A phenylalanine projects from a helix of the target, a pentapeptide repeat-containing protein from Gemmataceae, with small aliphatic residues and a lysine as its neighbours. A helical minibinder of 89 residues was modelled against this surface. All structures and changes in binding described here were predicted by computation, and none was measured.

Target sequence: MEPQNPRLDWRGTDLRGVNLQGVNLESADLRGADLRGVNMSRVNLRYADLRGASIQQANFQNANLYGAKMQGVEAQMTDFRGTDLRQANLAGAYLDGAMMSGPDIAKLLFQEAVRGNEVKEPSAPEYTKAREIER

Starting binder sequence: LLDFSKYDAENLTDDDYEDMSDQFNDFLDSVEEAKKKGSSEFASSSGKEEADEARDSFKDLIKKVKKVDKKRAKALKVAYKEFDRFLNE

Predicted starting complex, target first:
Amino acid sequence: MEPQNPRLDWRGTDLRGVNLQGVNLESADLRGADLRGVNMSRVNLRYADLRGASIQQANFQNANLYGAKMQGVEAQMTDFRGTDLRQANLAGAYLDGAMMSGPDIAKLLFQEAVRGNEVKEPSAPEYTKAREIER
Amino acid sequence: LLDFSKYDAENLTDDDYEDMSDQFNDFLDSVEEAKKKGSSEFASSSGKEEADEARDSFKDLIKKVKKVDKKRAKALKVAYKEFDRFLNE
Repeated sequence: MEPQNPRLDWRGTDLRGVNLQGVNLESADLRGADLRGVNMSRVNLRYADLRGASIQQANFQNANLYGAKMQGVEAQMTDFRGTDLRQANLAGAYLDGAMMSGPDIAKLLFQEAVRGNEVKEPSAPEYTKAREIER
Repeated sequence: LLDFSKYDAENLTDDDYEDMSDQFNDFLDSVEEAKKKGSSEFASSSGKEEADEARDSFKDLIKKVKKVDKKRAKALKVAYKEFDRFLNE
């Protein structure tokens, strides 16, 4: 069966306060959306467009961002633990204080390097500080 | 398991880059799984040999890429540092 959902268009939308946990947002257009602090755990964002979105302090634990366009995304202090970022494009993304496992950091840096992209390297893991702040 | 020698580093295609990323991800997933089963299994002589072979393959890739794309090689060195850190955990 062919996909029948039209592509969601939430460009520039302020989604703060909305619980998006587990929602299927595959291929959604979220360019410039404001997702700061939003619970996006387990969300399906395969092939979604998040270019320029604000996702600071959002919870993406166990989300699927496979193939997502994330160029220039503001992801400071974002929780990416367990997130599938394969094929995502994070050129120019801001990842200071983002929570990622060591192997996930290595995977991301390798993926962007072979693409020839520059990614602003996450600071040394500040997971303990970030967890304390978010508690 | 991690073997980048099959790629022509001077003529990497977009498909090669995607395949390299998949191979790297798969290798790191396998290391994580081995570490979960017990640090002793990964720390065994065969686990250490696989890690050292992976390091060598990665370093060799960087050396070959540096000949044709110094910027990409520099970015790969940054990725290598995080890779090596994880292997040593």

In the starting model, that phenylalanine, the target's Phe110, was surrounded by the binder's Phe4, Met20, Phe24, Phe58, Leu61, Leu76 and Ala79. The binder's first and fourth helices supplied most of the other contacts, from the target's Pro103 to its Val114 and out to Glu121 in the following loop. Each candidate carried substitutions in the binder and was compared with the incumbent, the best design up to that point.

## Candidate 1: V78K and E82Y

Together, V78K and E82Y were predicted to improve binding. The binder's Glu82 had lain against the target's Ile105, Ala106 and Leu109, with its negative charge close to that of Glu121. Tyr82 kept the hydrophobic contacts and formed a hydrogen bond to the target's Glu121, replacing a likely repulsion with a favourable interaction. Lys78 gave up the valine's contact with that glutamate and only grazed the target's Leu109. The tyrosine offered the readier explanation, but neither substitution was tested alone. Both entered the incumbent.

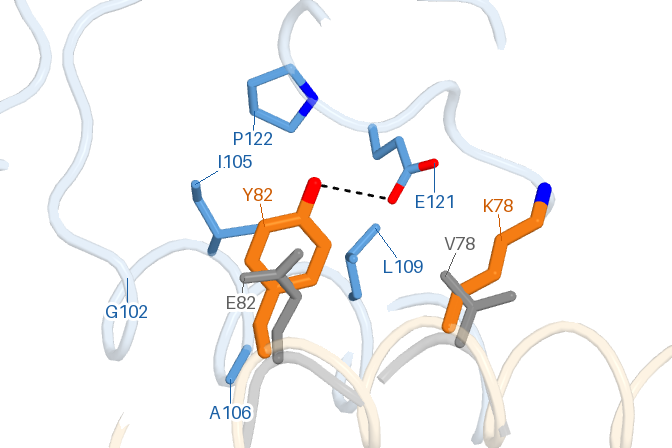
E82Y and V78K near the target's Ile105, Ala106, Leu109 and Glu121, with old side chains in gray, new ones in orange and target residues in blue. Throughout, dashed lines are the polar contacts of just the one model drawn; a bond that most other predictions lack is treated as absent in the text.

## Candidate 2: E32Y and R72M

Combining E32Y with R72M left predicted binding essentially unchanged. The binder's Glu32 had been only marginally in touch with the target's Pro103, and tyrosine found no lasting partner. Met72 retained the arginine's contact with the target's Val114 but lost both the hydrogen bond to its backbone and the contact with Ala113. That bond therefore appeared dispensable in this setting. The incumbent stood.

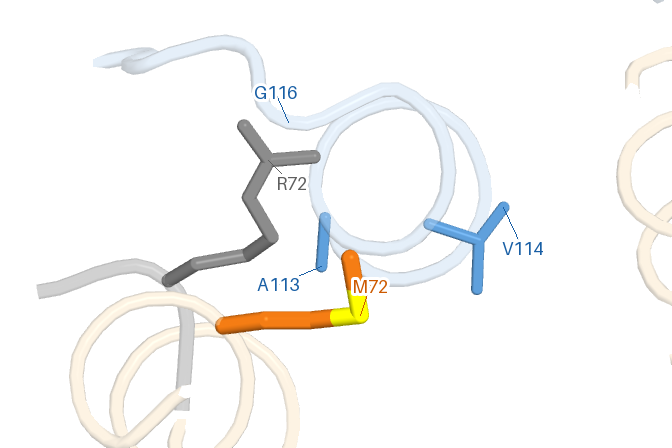
R72M beside the target's Ala113, Val114 and Gly116.

## Candidate 3: L28D and R72L

The pair L28D and R72L was predicted to impair binding severely. The complex could not be modelled reliably, so the new contacts were unknown. The binder's Leu28 had rested against the target's Pro103 and Lys107, where a short carboxylate would poorly replace a nonpolar surface. Leucine at position 72 also could not donate the arginine's side-chain hydrogen bond, although methionine had been tolerated with the same limitation. Suspicion thus fell more on Asp28, and the pair was discarded.

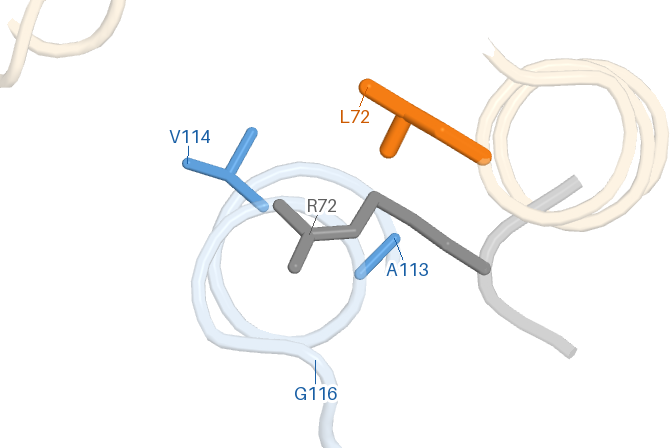
R72L with the target's Ala113, Val114 and Gly116.

## Candidate 4: L28D and K78R

A large loss of predicted binding followed when L28D was paired with K78R. The binder shifted on the target, leaving Asp28 away from Pro103 and Lys107 and only faintly touching the target's Arg86. The binder's Phe24 lost the target's Ala106, while its Asn25 and Asp29 both lost Lys107, breaking a salt bridge. Arg78 made only light contacts with the target's Leu109, Val119 and Glu121. Although L28D was not isolated, its presence in both severe losses suggested that Leu28 helped seat the first helix. Neither substitution was kept.

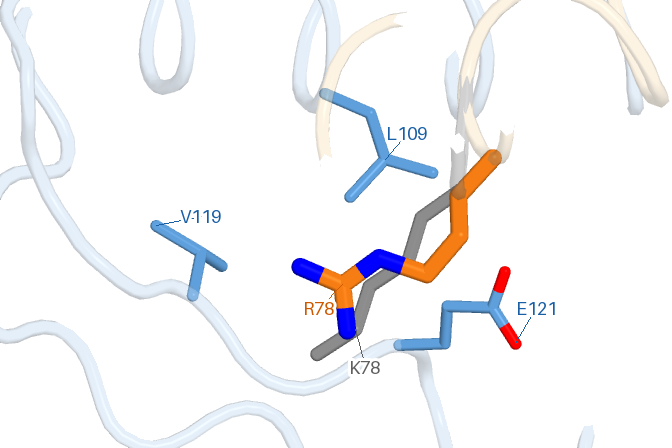
K78R near the target's Leu109, Val119 and Glu121.

## Candidate 5: R85D

On its own, R85D had no appreciable effect on predicted binding. Neither arginine nor aspartate at this position on the binder's fourth helix made a persistent contact with the target, which probably explained why a full charge reversal mattered so little. The incumbent was retained.

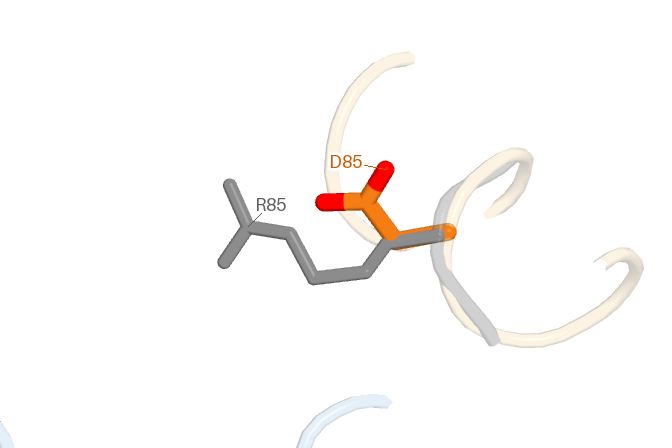
R85D, with no target residue close enough to be drawn.

## Candidate 6: F58D and L76V

Introducing F58D and L76V was predicted to impair binding greatly, and no dependable arrangement of the complex emerged. The binder's Phe58 and Leu76 had both lined the pocket for the target's Phe110, with Leu76 also meeting Ala113. Aspartate would put a charge into this oily environment, and valine would shorten one wall. Either could have disrupted the pocket or the binder's own core, and both were rejected.

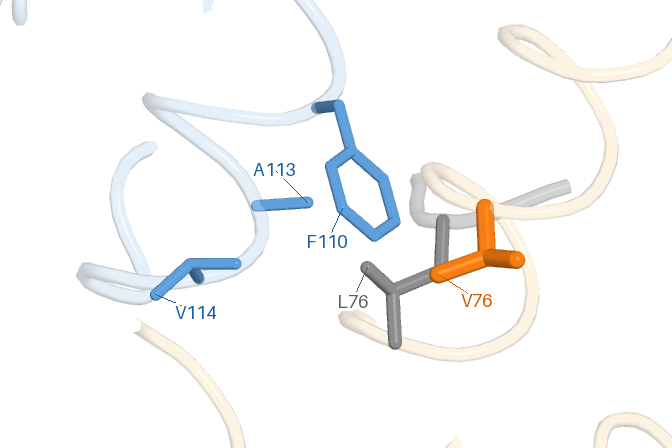
L76V facing the target's Phe110, Ala113 and Val114.

## Candidate 7: F58W and R72F

With F58W and R72F, predicted binding again fell sharply. Trp58 still touched the target's Phe110, and Phe72 lay against Ala113 and Val114 without the backbone hydrogen bond. Elsewhere, the binder's Leu61 lost Phe110 and its Leu76 lost Ala113. The larger rings may have wedged the surfaces apart, though their separate effects were unresolved. The incumbent remained.

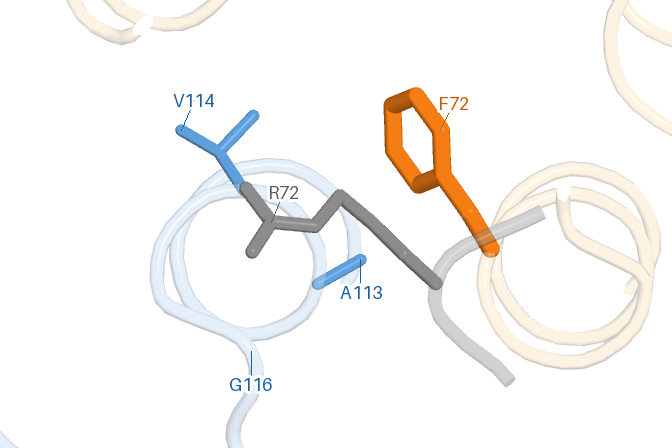
R72F alongside the target's Ala113, Val114 and Gly116.

## Candidate 8: N25Y and D29Y

The double substitution N25Y and D29Y was predicted to leave binding about the same. Tyr25 kept the asparagine's contact with the target's Lys107 and also reached Arg86. Tyr29 merely brushed Lys107, forfeiting the aspartate's salt bridge, and the binder's Glu32 came near the similarly charged Asp104 of the target. Added surface contact may have offset the poorer electrostatics. The pair was not adopted.

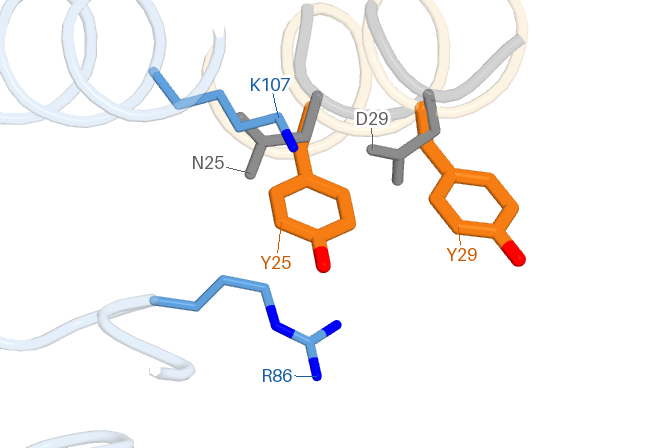
N25Y and D29Y near the target's Arg86 and Lys107.

## Candidate 9: A75Q

Predicted binding was indifferent to A75Q. Glutamine preserved the alanine's contact with the target's Ala113 and extended to Glu118 in the loop. The position evidently had room for a longer polar side chain, but the extra contact brought no clear benefit, and Ala75 stayed.

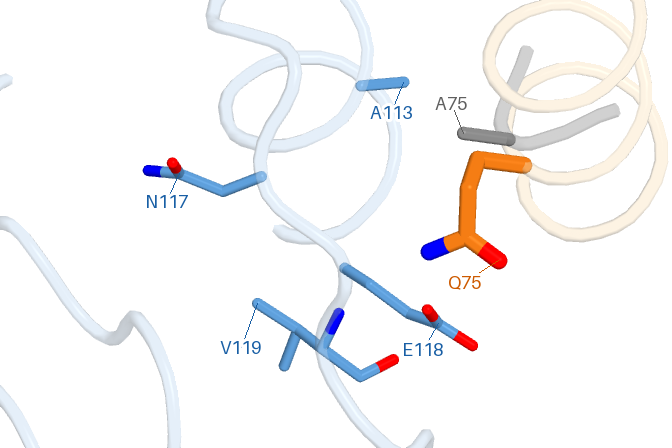
A75Q beside the target's Ala113, Asn117, Glu118 and Val119.

## Candidate 10: N25M and L28W

N25M combined with L28W was predicted to impair binding. Met25 reached beyond the target's Lys107 to Arg86 and Gln111, while Trp28 added Ala106 to the leucine's contacts with Pro103 and Lys107. The binder's Phe86 also met the target's Gly102. These broader contacts did not account for the decline, although a bulky indole might have strained the fit. The candidate was set aside.

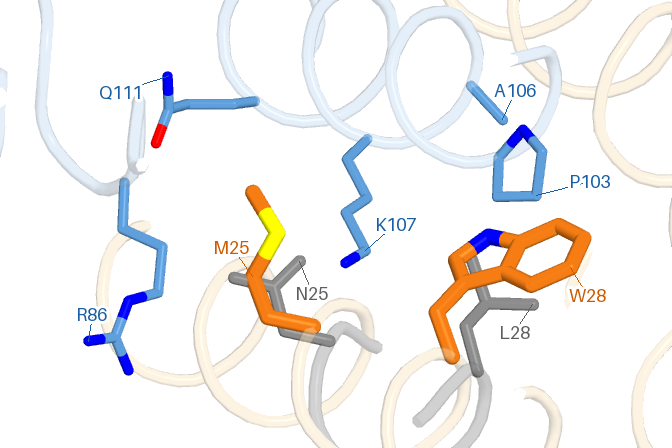
L28W and N25M among the target's Arg86, Pro103, Ala106, Lys107 and Gln111.

## Candidate 11: F4V and S21W

Binding was predicted to weaken with F4V and S21W. Unlike the binder's Phe4, valine did not maintain contact with the target's Phe110. Trp21 pressed against the target's Arg86, Phe110 and Gln111, where serine had only skimmed the surface, and the binder's Glu32 again approached the target's Asp104. A gap in the pocket may have outweighed anything the tryptophan added. Neither change was carried forward.

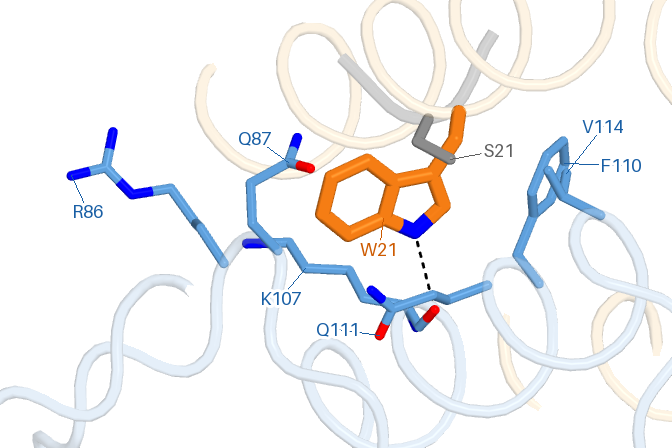
S21W near the target's Arg86, Gln87, Phe110, Gln111 and Val114.

## Candidate 12: E18L

The single substitution E18L was predicted to improve binding. Both side chains made only glancing contact with the target's Gln87, so the contacts offered little explanation. Removing a carboxylate from the rim may have reduced the cost of displacing water, or leucine may have steadied the binder's first helix. Leu18 joined the incumbent.

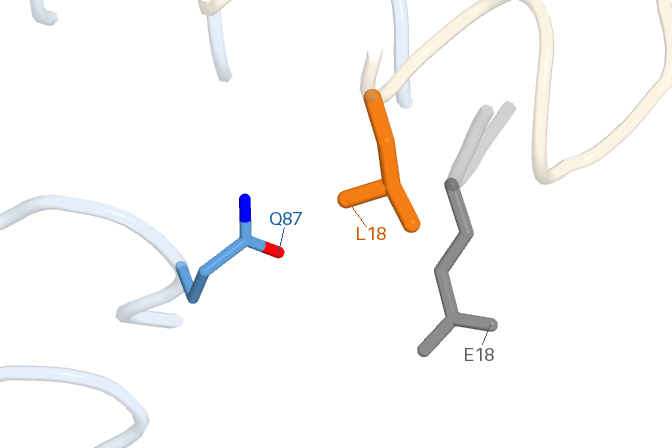
E18L next to the target's Gln87.

## Candidate 13: Y17F and R85D

An improvement in predicted binding came with Y17F and R85D. Phe17 lay against the target's Val114 as tyrosine had, without a hydroxyl that this nonpolar partner could not satisfy. Asp85 remained clear of the target. The binder's Asn25 gained contact with the target's Arg86, and the salt bridge to the target's Glu121 passed from the binder's Lys81 to Lys78. Since R85D alone had been neutral in an earlier incumbent, Y17F was the likelier contributor. Both were kept.

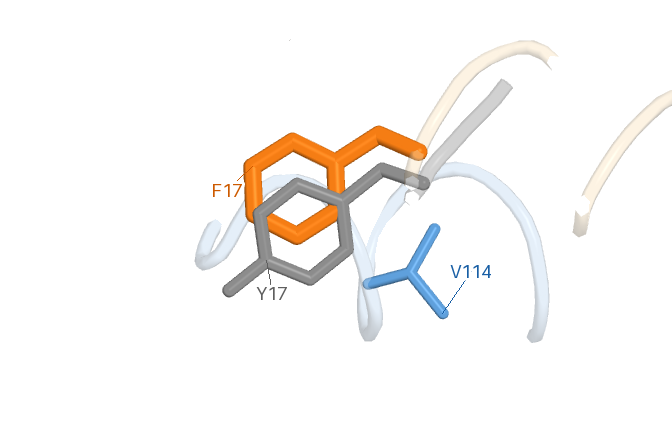
Y17F against the target's Val114.

## Candidate 14: F86H

F86H was predicted to impair binding. Histidine, like the binder's original Phe86, touched the target's Pro103, so no contact was lost. Proline rings associate well with aromatic faces, and the smaller, more polar imidazole was presumably a poorer partner. Phenylalanine was retained.

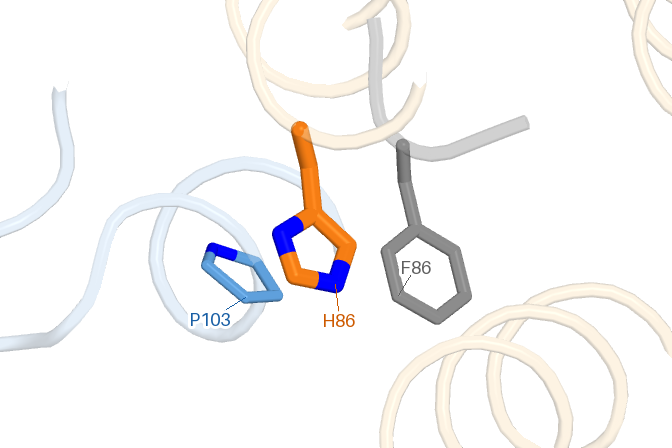
F86H beside the target's Pro103.

## Candidate 15: E10D and A75G

Little changed in predicted binding after E10D and A75G. The binder's loop position 10 had no sustained target contact with either acid. Gly75 only lightly touched the target's Leu109 and Ala113, whereas alanine had sat firmly against the latter. The binder's Arg72 gained a hydrogen bond to the backbone of the target's Val114, while its Lys78 lost the salt bridge to Glu121. These effects may have cancelled, and the incumbent was unchanged.

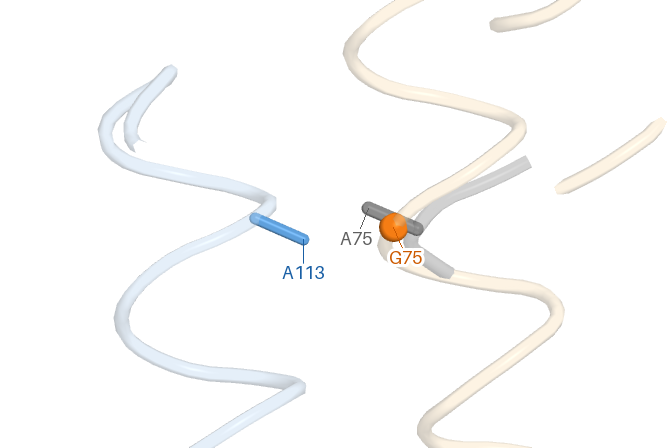
A75G near the target's Ala113.

## Candidate 16: L18D

Predicted binding deteriorated with L18D. In the incumbent, the binder's Leu18 had by now settled against the target's Gln87, which aspartate scarcely reached. Both acids examined here had fared worse than leucine, consistent with a preference for an uncharged, helix-favouring side chain. Leu18 remained.

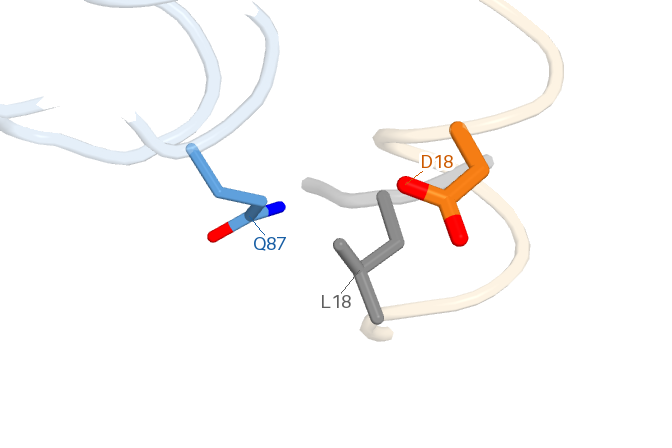
L18D adjacent to the target's Gln87.

## Candidate 17: S21Q and L28I

The combination of S21Q and L28I was predicted to impair binding. Gln21 turned the serine's faint contacts into a hydrogen bond with the target's Gln87 and closer contact with Gln111 and Val114. Ile28 touched the target's Lys107 as leucine had, but the binder's Met20 lost Val114. Glutamine may have displaced its neighbour, or the β-branched isoleucine may have suited the helix less well. Both were rejected.

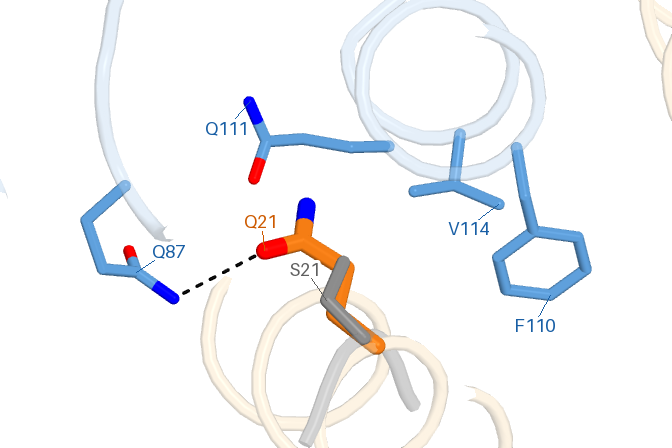
S21Q among the target's Gln87, Phe110, Gln111 and Val114.

## The resulting design and the preferences of the site

The best design overall was candidate 13, carrying Y17F, E18L, V78K, E82Y and R85D. It was predicted to bind far better than the starting design, and its interface was modelled with confidence.

Final binder sequence: LLDFSKYDAENLTDDDFLDMSDQFNDFLDSVEEAKKKGSSEFASSSGKEEADEARDSFKDLIKKVKKVDKKRAKALKKAYKYFDDFLNE

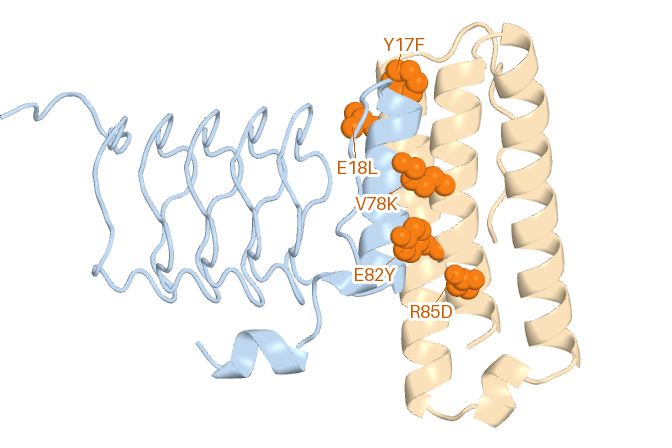
The whole final complex, with the target in pale blue, the binder in pale orange and side chains differing from the start as orange spheres.

The predictions favoured a close-fitting hydrophobic pocket for the target's Phe110, formed by the binder's Phe4, Met20, Phe24, Phe58, Leu61, Leu76 and Ala79. Around it, they favoured nonpolar side chains: phenylalanine at binder position 17 against Val114, leucine at 18 against Gln87, leucine at 28 against Lys107 and phenylalanine at 86 against Pro103. Tyrosine at binder position 82 suited the target's Ile105, Ala106 and Leu109 beside Glu121.

Complementary charges bordered this core, with the binder's Asp29, Lys71 and Lys78 paired with the target's Lys107, Glu118 and Glu121, respectively, although the bridges from Asp29 and Lys78 were each lost in a candidate that showed no net penalty. Binder positions 10, 32, 75 and 85 tolerated the changes examined. The predictions argued against acids at binder positions 18, 28, 58 and 82, against shrinking or enlarging the pocket lining, and against adding bulk merely to gain contacts, with the caution that most of this evidence came from paired substitutions.